The target is a xylose isomerase-like enzyme from Methanoregulaceae.

Target sequence: MTSPFFLSTFCCMDRPLDAALETLAPRTGHVEIVADGPHDILADPGVCSCYTCSYSVHAPTSEINIASVSERMRKFSVAVLGDVMAACAAIGARHLVVHPGYAVYEQVRDRSFTSLLRSLDDLSHLQEEHGVRACVENMGSWECCHFRTPTLLPELDSRGLGFALDCGHARLNGNLDAFLATRQCCHVHLHDNGGTNDDHDACGSGTIDFPSLLNLVPSHATLVVETRELVAADRSLTYLSSCKNGTLS

Starting minibinder sequence: FIDRSKYSHEEVVEQLFLLLLGGRRMRKDNPEIIKAYEDAYEEYDATGTEEALAALQKAFFEAHIQA

The two are predicted to dock like this:
């Protein structure tokens, strides 16, 4: 009846948010909203109140970069996240997943990382102000992105920020075991791939050892199925449920 | 999307250019998506029309959405 798994609206980006929620809410009663494009909760703030559903939110990615070396761009990005956190609080979402950002040129990578650290300070204050945990997500095979390895985790921990573990991203970098060993995630994105492309395929269709992963993630972590297609989300729910039952026997 | 009531046209164009640079680095394996964004960016920079902005917003989202 009710599943512990959240479903990401990522598999419903072909339709507006109200249609996505109509589709996803009956499946588990837990939805993570990708707050971008057709699912921008700032553009349509009332739609989530129409459903009996638990929410988490994935911050916009297309218009922001919290690691920008342009201070104007960085401040704009943080301001957008502040507005999204207010919306999270209004709908009862406890976690906001945030991308760490990227360097627009390799030559500015270190300056970009310094910008990221300033933004993490800002996020620490914003999460306290709104009562919503900012969970910073590890990135995949894009060389320009920060947080491809566990080395950022001390900077998150010292600021009281959350860690969102994307297992698909970590698989692409060959370091999923390293992230799991830290036991620091409070939020998990579940999807699969073959190790080379960020496919967001059904869990169990690729190369990730989900029985082991589910045993190693902290028991309090929010679990989110984040597939590109709705059929893959349904297959993932069935597969992941069988993994949890198997580990219990 | 960037709030144009708060920013001059030049400031909006500057921010969109920084996003374009990021997109080029992220989408090296799909240059056609970035080309569509580049074309729409140039049209908006040149004209400033609402029609050009709408086309840019669509191409921009398609080029930059990630999870």
């Amino acid at each position: 009846m009710t599943s512990p798994f959240f479903l990401s609206t990522f598999c419903c980006m072909d339709r507006p948010l109200d249609a996505a929620l109509e589709t996803l809410a009956p499946r588990t009663g837990h939805v993570e909203i990708v707050a971008d494009g057709p699912h921008d909760i700032l553009a349509d703030p009332g739609v989530c109140s129409c459903y009996t559903c638990s929410y988490s939110v994935h911050a916009p990615t297309s218009e922001i970069n919290i690691a920008s070396v342009s201070e104007r761009m960085r401040k704009f990005s943080v301001a957008v996240l502040g507005d999204v956190m207010a919306a999270c609080a209004a709908i009862g979402a406890r976690h906001l997943v945030v991308h760490p950002g990227y360097a627009v040129y390799e030559q500015v990578r270190d300056r970009s990382f310094t910008s990221l650290l300033r933004s993490l300070d800002d996020l620490s204050h914003l999460q306290e102000e709104h009562g919503v945990r900012a969970c910073v997500e590890n990135m995949g095979s894009w060389e320009c992105c920060h947080f491809r390895t566990p080395t950022l985790l001390p900077e998150l921990d010292s600021r009281g920020l959350g860690f969102a573990l994307d297992c698909g991203h970590a698989r692409l970098n060959g370091n999923l075991d390293a992230f799991l060993a830290t036991r620091q995630c409070c939020h998990v994105h579940l999807h699969d791939n073959g190790g080379t492309n960020d496919d967001h395929d059904a869990c169990g269709s690729g190369t990730i050892d989900f029985p082991s992963l589910l045993n190693l993630v902290p028991s309090h972590a929010t679990l989110v199925v984040e597939t590109r297609e709705l059929v893959a989300a349904d297959r993932s729910l069935t597969y992941l449920s069988s993994c949890k039952n198997g580990t219990l026997s | 999307f960037i709030d144009r009531s708060k920013y001059s046209h030049e400031e909006v164009v500057e921010q969109l250019f920084l996003l374009l640079l990021g997109g080029r680095r992220m989408r090296k394996d799909n240059p056609e998506i970035i080309k569509a964004y580049e074309d729409a960016y140039e049209e908006y920079d040149a004209t400033g029309t609402e029609e050009a902005l709408a086309a840019l917003q669509k191409a921009f989202f398609e080029a930059h959405i990630q999870a």

Every structure and outcome here comes from a prediction of the interface, and none from a measurement.

## Round 1: position 15

Swapping glutamine 15 to phenylalanine, in the binder's first helix, makes predicted affinity rise sharply. Gln15 rests against target Met73 alone, whereas the ring reaches Arg72, Met73 and Phe76, probably covering a largely nonpolar patch that suits an amide poorly. Elsewhere, binder Glu14 gains a hydrogen bond to target Ser70, and binder Met26 and Arg27 meet target Cys144 and Trp142, respectively. This variant becomes the working design.

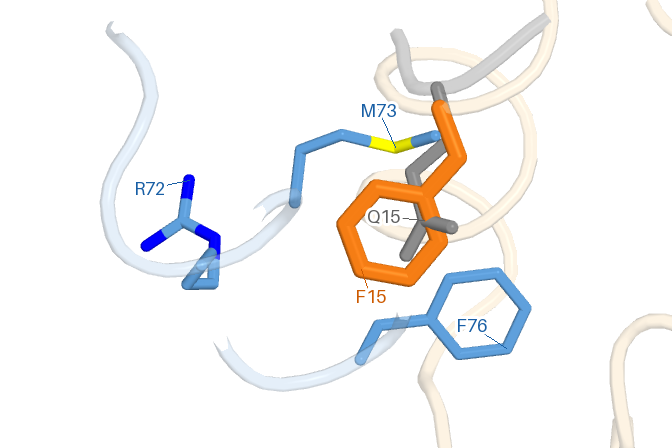
Glutamine 15 to phenylalanine, with the old side chain in gray, the new one in orange, and target Arg72, Met73 and Phe76 in blue. Only one of the repeated predictions is pictured each time, with dashes for its possible hydrogen bonds; the description keeps to bonds found in a majority of the models.

## Round 2: position 15

With phenylalanine 15 to tryptophan, computed binding goes down steeply. The larger ring still touches target Arg72, Met73 and Phe76, but binder Glu14 loses its hydrogen bond to target Ser70. The extra bulk may nudge the helix, though the contacts hardly explain so large a drop. Phe15 stays.

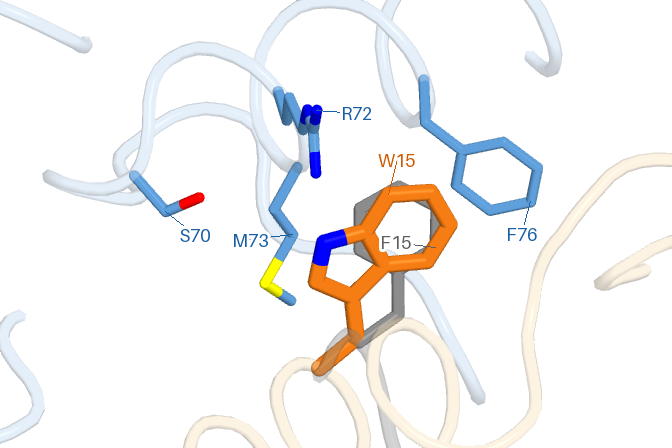
Phenylalanine 15 to tryptophan, beside target Ser70, Arg72, Met73 and Phe76.

## Round 3: position 22

Changing glycine 22 to leucine in the first helix leaves predicted affinity about level. Glycine only grazes target Tyr102 and Val104, and leucine settles against both. However, binder Leu21 loses contact with target Tyr105, so the gain and loss may cancel. The working design keeps glycine.

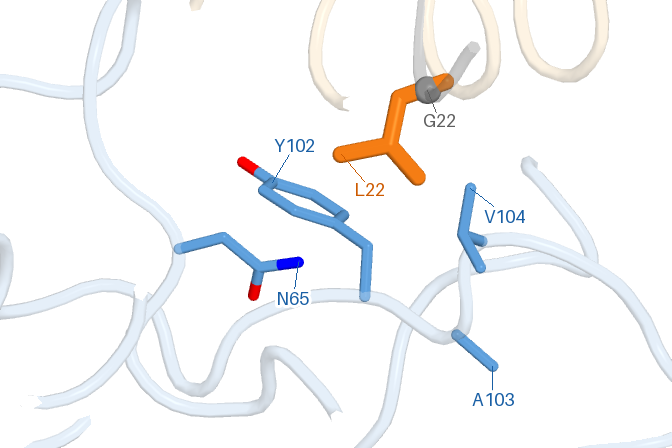
Glycine 22 to leucine, with target Asn65, Tyr102, Ala103 and Val104.

## Round 4: position 19

After swapping leucine 19 to alanine, the design is much less likely to bind, by the model. From the first helix, Leu19 presses against target Glu63 and Met73, while alanine merely brushes Ser62, Met73 and Tyr102. Binder Glu11 and Arg27 also lose their packing, although binder Phe60 picks up target Glu63. A methyl group probably leaves a hollow that leucine fills, and Leu19 is retained.

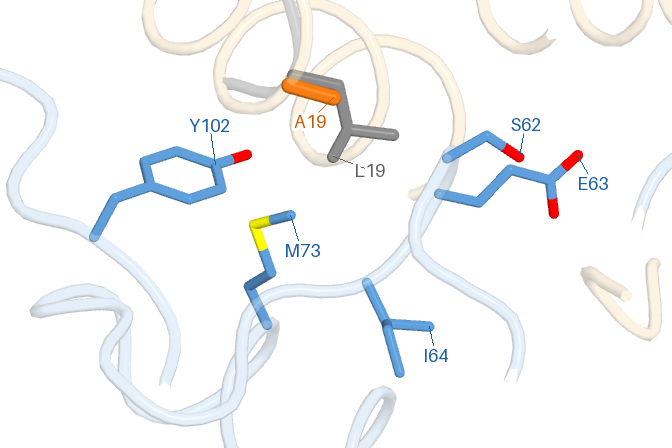
Leucine 19 to alanine, among target Ser62, Glu63, Met73 and Tyr102.

## Round 5: position 25

Computed binding hardly moves with arginine 25 to tyrosine. This first-helix arginine lies along target Val104, Tyr105 and Cys144, hydrogen-bonds to the Ala103 backbone and forms a salt bridge with Glu106, but sits near the like charge of target Arg109.

Tyrosine keeps that packing, extends it to target Ala103 and Glu143, and hydrogen-bonds to Glu106 and Arg109. Binder Lys28 gains a salt bridge to target Glu143, while binder Leu21 slips off target Tyr105. It looks like an even trade, and Arg25 remains.

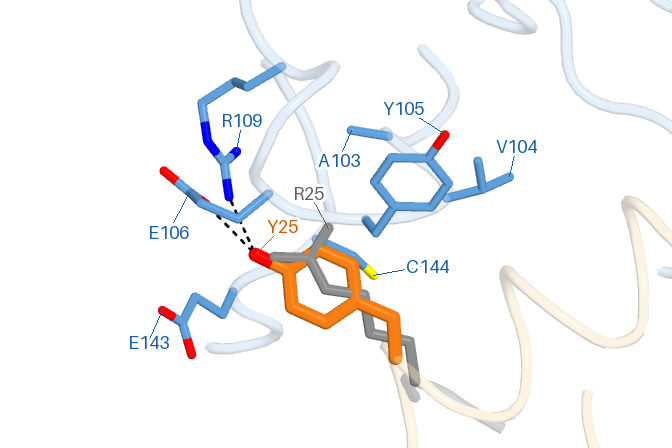
Arginine 25 to tyrosine, with target Ala103 through Glu106, Arg109, Glu143 and Cys144.

## Round 6: position 22

Predicted affinity falls heavily on changing glycine 22 to aspartate. The variant cannot be placed reliably on the target, so there are no new contacts to read. Since leucine is tolerated here, size alone is an unlikely cause. More plausibly, a carboxylate is costly to bury beside target Tyr102 and Val104. The swap is dropped.

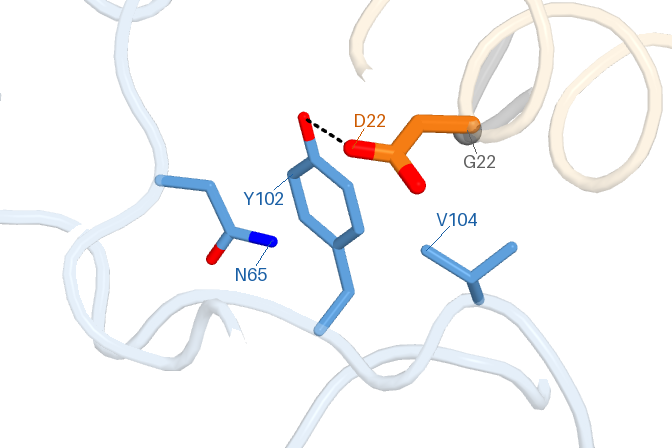
Glycine 22 to aspartate, near target Asn65, Tyr102 and Val104.

## Round 7: position 16

The swap of leucine 16 to phenylalanine makes the design more likely to bind, by the model. Leu16, in the first helix, has no consistent contact with the target, whereas the ring reaches target Glu63. Glutamate offers a short hydrocarbon stretch as well as a charge, and covering it may account for the gain. Phe16 joins Phe15 in the working design.

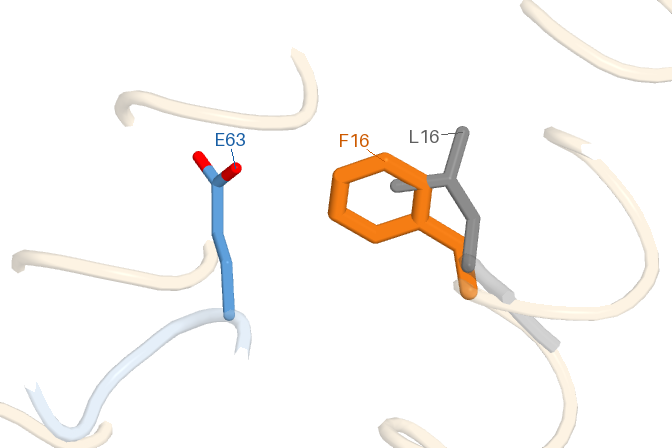
Leucine 16 to phenylalanine, beside target Glu63.

## Round 8: position 11

Shortening glutamate 11 to aspartate has little effect on predicted affinity. Glu11, in the first helix, both leans on target Arg72 and forms a salt bridge with it. Aspartate keeps only the salt bridge, which suggests that the packing is dispensable. Glu11 is kept.

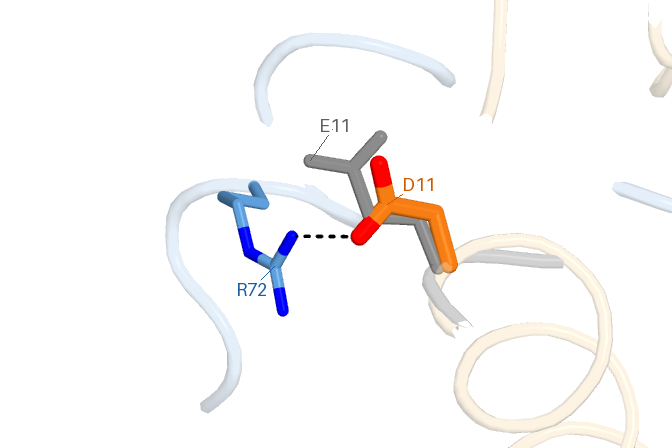
Glutamate 11 to aspartate, next to target Arg72.

## Round 9: position 15

On swapping phenylalanine 15 to lysine, computed binding goes far down. No dependable binding arrangement emerges for this variant. The likely trouble is twofold: the ring that covers target Arg72, Met73 and Phe76 is gone, and a positive charge would sit close to Arg72. The working design holds on to Phe15.

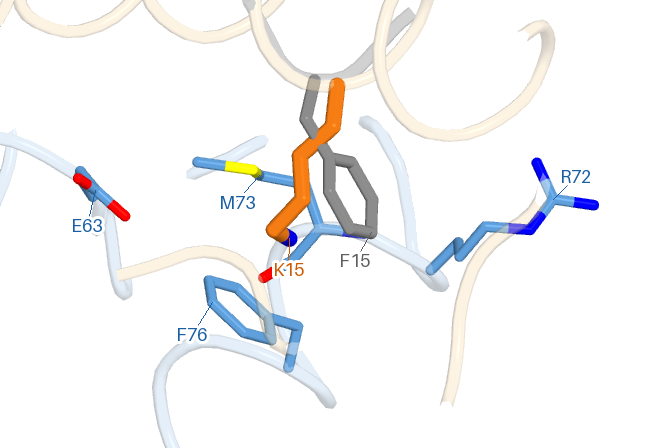
Phenylalanine 15 to lysine, with the variant overlaid on the earlier design's pose beside target Glu63, Arg72, Met73 and Phe76.

## Round 10: position 18

With leucine 18 to arginine, the design is about as likely to bind as before, by the model. Leu18 touches target Met73 from the first helix. Arginine preserves that contact and adds target Ser70, its long carbon stem perhaps standing in for leucine. The swap is not carried forward.

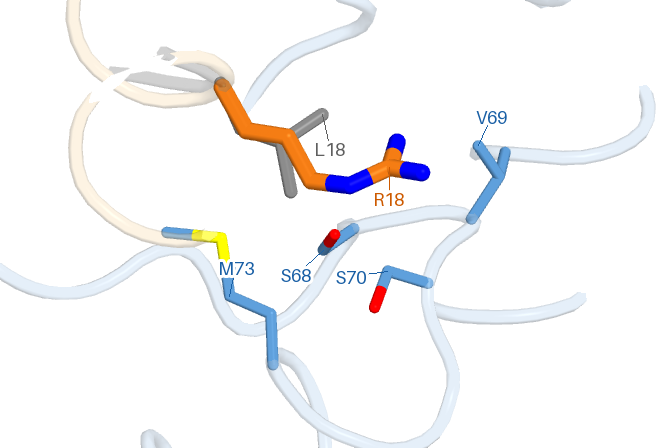
Leucine 18 to arginine, with target Ser68, Val69, Ser70 and Met73.

## Round 11: position 26

Changing methionine 26 to phenylalanine brings a large fall in predicted affinity. Met26, in the first helix, nestles among target loop residues Tyr102, Trp142 and Cys144, with a backbone hydrogen bond to Trp142. The variant's placement is too uncertain to assign contacts. A flexible, unbranched chain may fit here where a rigid ring cannot, and methionine stays.

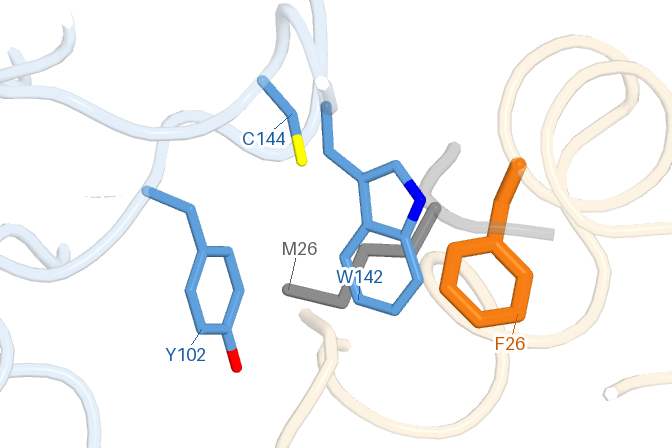
Methionine 26 to phenylalanine, among target Tyr102, Trp142 and Cys144.

## Round 12: position 11

Swapping glutamate 11 to valine leaves computed binding essentially steady. Valine still touches target Arg72 but cannot form the salt bridge, and binder Ile65 loses contact with target Asp36. Together with the aspartate result, this suggests that neither the charge nor the length of Glu11 is essential. The working design is unchanged.

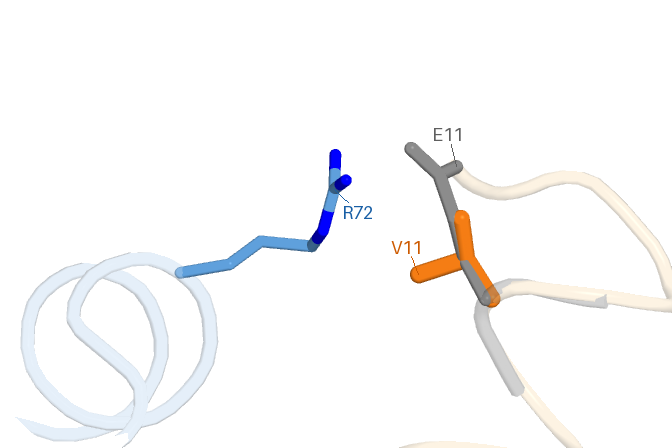
Glutamate 11 to valine, beside target Arg72.

## Round 13: position 1

Predicted affinity is much the same after phenylalanine 1 to arginine. In the binder's opening loop, Phe1 contacts target Asp36, Asp40, Leu42, Pro60, Glu63 and Val80, and its backbone hydrogen-bonds to Glu63. Arginine only skims target Glu63 and Phe76. Binder Arg27 and Gln66 also part from target Trp142, and binder Ile65 from target Asp36. The contacts do not explain why these losses cost so little. Phe1 remains.

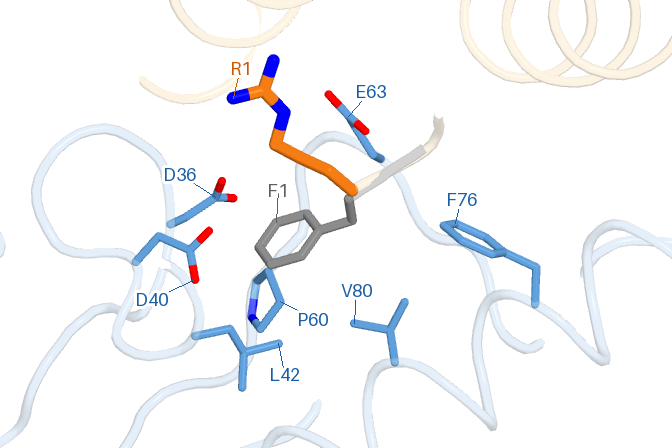
Phenylalanine 1 to arginine, with target Asp36, Asp40, Leu42, Pro60, Glu63, Phe76 and Val80.

## Round 14: position 1

Changing phenylalanine 1 to methionine makes no clear difference to computed binding. Of the ring's target partners, methionine retains only Pro60 and Glu63, and the backbone hydrogen bond is lost. With two dissimilar replacements tolerated, this terminal side chain seems to contribute less than its contacts imply. The swap is set aside.

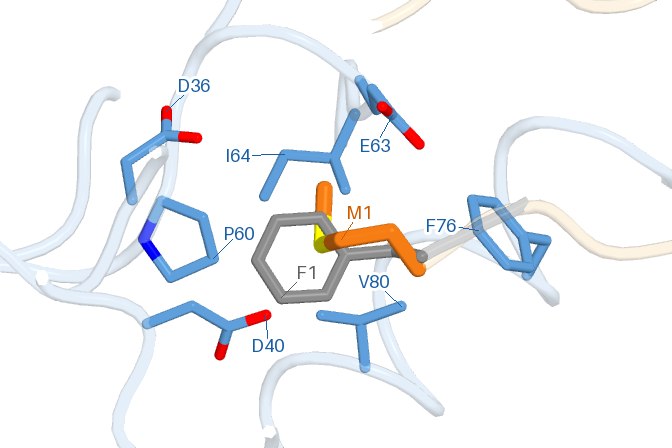
Phenylalanine 1 to methionine, near target Asp36, Asp40, Pro60, Glu63 and Val80.

## Round 15: position 11

The swap of glutamate 11 to proline leaves the design far less likely to bind, by the model. Proline touches target Arg72 without a salt bridge, but so does the tolerated valine. The backbone is a likelier cause, since proline lacks the amide hydrogen used in helical bonding and may distort the first helix. Consistent with a wider shift, binder Phe1 loses target Asp40, Leu42 and Pro60. Glu11 stays.

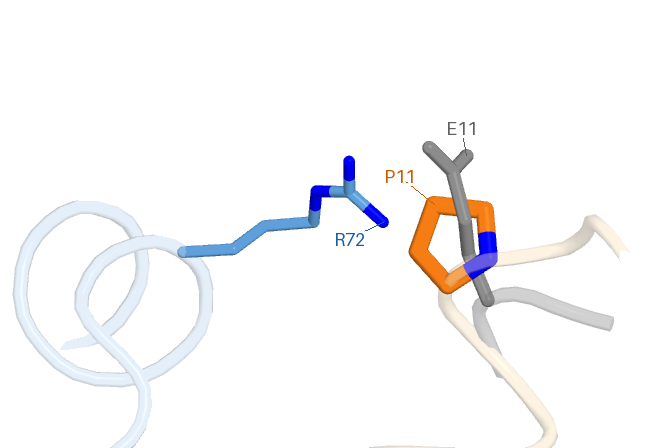
Glutamate 11 to proline, next to target Arg72.

## Round 16: position 66

Trimming glutamine 66 to asparagine, at the end of the binder's third helix, keeps predicted affinity roughly where it is. Both amides lie against target Trp142, and asparagine also meets target His99. The added contact appears to be worth little, and Gln66 is retained.

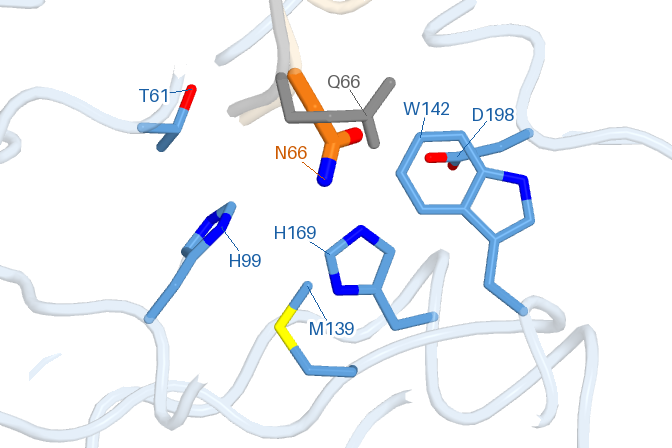
Glutamine 66 to asparagine, with target Thr61, His99, Met139, Trp142, His169 and Asp198.

## Round 17: position 25

With arginine 25 to tryptophan, computed binding stays about even. The indole spreads over target Ala103 through Glu106, Glu143 and Cys144, giving up arginine's hydrogen bond to Ala103 and salt bridge to Glu106. Broader packing and relief from repulsion by target Arg109 may compensate, as they may for tyrosine. The working design keeps Arg25.

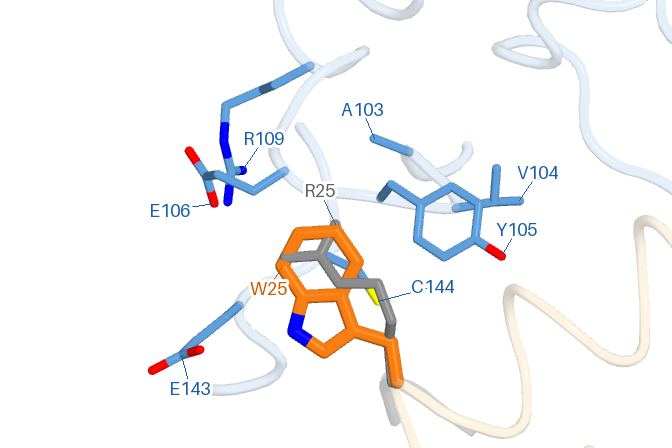
Arginine 25 to tryptophan, beside target Ala103 through Glu106, Arg109, Glu143 and Cys144.

## Round 18: position 27

Predicted affinity rises with arginine 27 to phenylalanine. Either side chain reaches from the first helix to target Trp142, but a neutral ring may suit the indole better. Contacts along the third helix also shift. Binder His64 gains target Ser62 as binder Phe60 loses it, binder Ile65 trades target Asp36 for the nonpolar Phe10 and Met13, and binder Gln66 leaves target Trp142. The benefit could come from the ring, this resettling or both. Phe27 enters the working design.

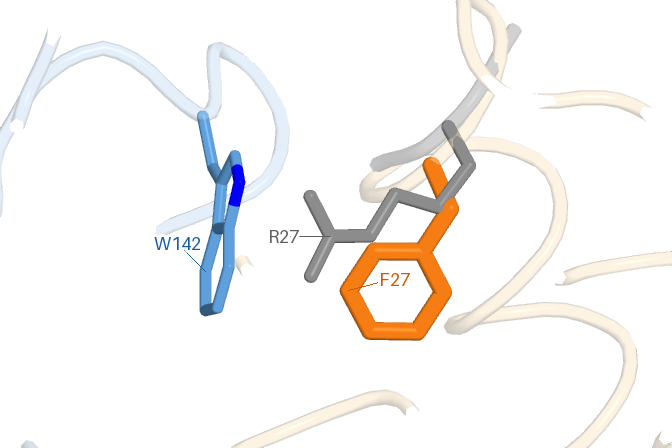
Arginine 27 to phenylalanine, beside target Trp142.

## The final design

The best design overall carries glutamine 15, leucine 16 and arginine 27 each swapped to phenylalanine. Its predicted affinity is far above that of the start, and its interface is modelled with confidence.

Final sequence: FIDRSKYSHEEVVEFFFLLLLGGRRMFKDNPEIIKAYEDAYEEYDATGTEEALAALQKAFFEAHIQA

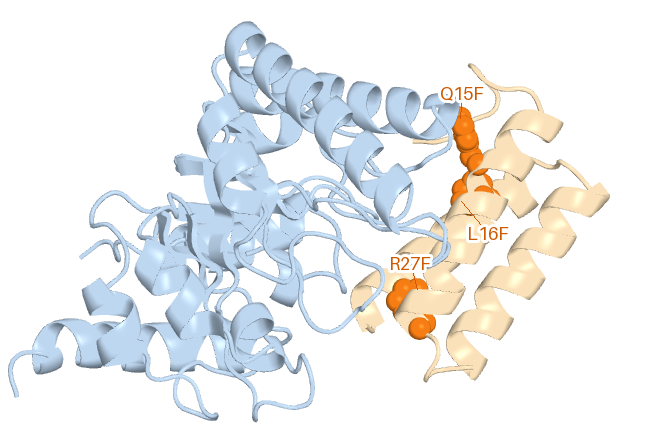
The whole final complex, with the target in pale blue, the binder in pale orange and side chains that differ from the start as orange spheres.

## What the target wants

The predictions favor a first helix bearing nonpolar side chains of well-matched size. Binder position 15 prefers phenylalanine against target Arg72, Met73 and Phe76, far ahead of glutamine, tryptophan or lysine. Phenylalanine also helps at position 16, against target Glu63, and at 27, against target Trp142. Position 19 appears to need leucine's reach toward target Glu63 and Met73, and position 26 suits a flexible methionine among target Tyr102, Trp142 and Cys144.

Binder positions 1, 18 and 66 tolerate the replacements tried. Position 11 accepts aspartate or valine, and 25 accepts a large aromatic, so neither of their salt bridges looks essential to computed binding.

The predictions disfavor shrinking binder Leu19 to alanine, an oversized ring or a positive charge at 15, phenylalanine at 26, proline at 11, and a negative charge at 22, where glycine or leucine sits comfortably beside target Tyr102 and Val104.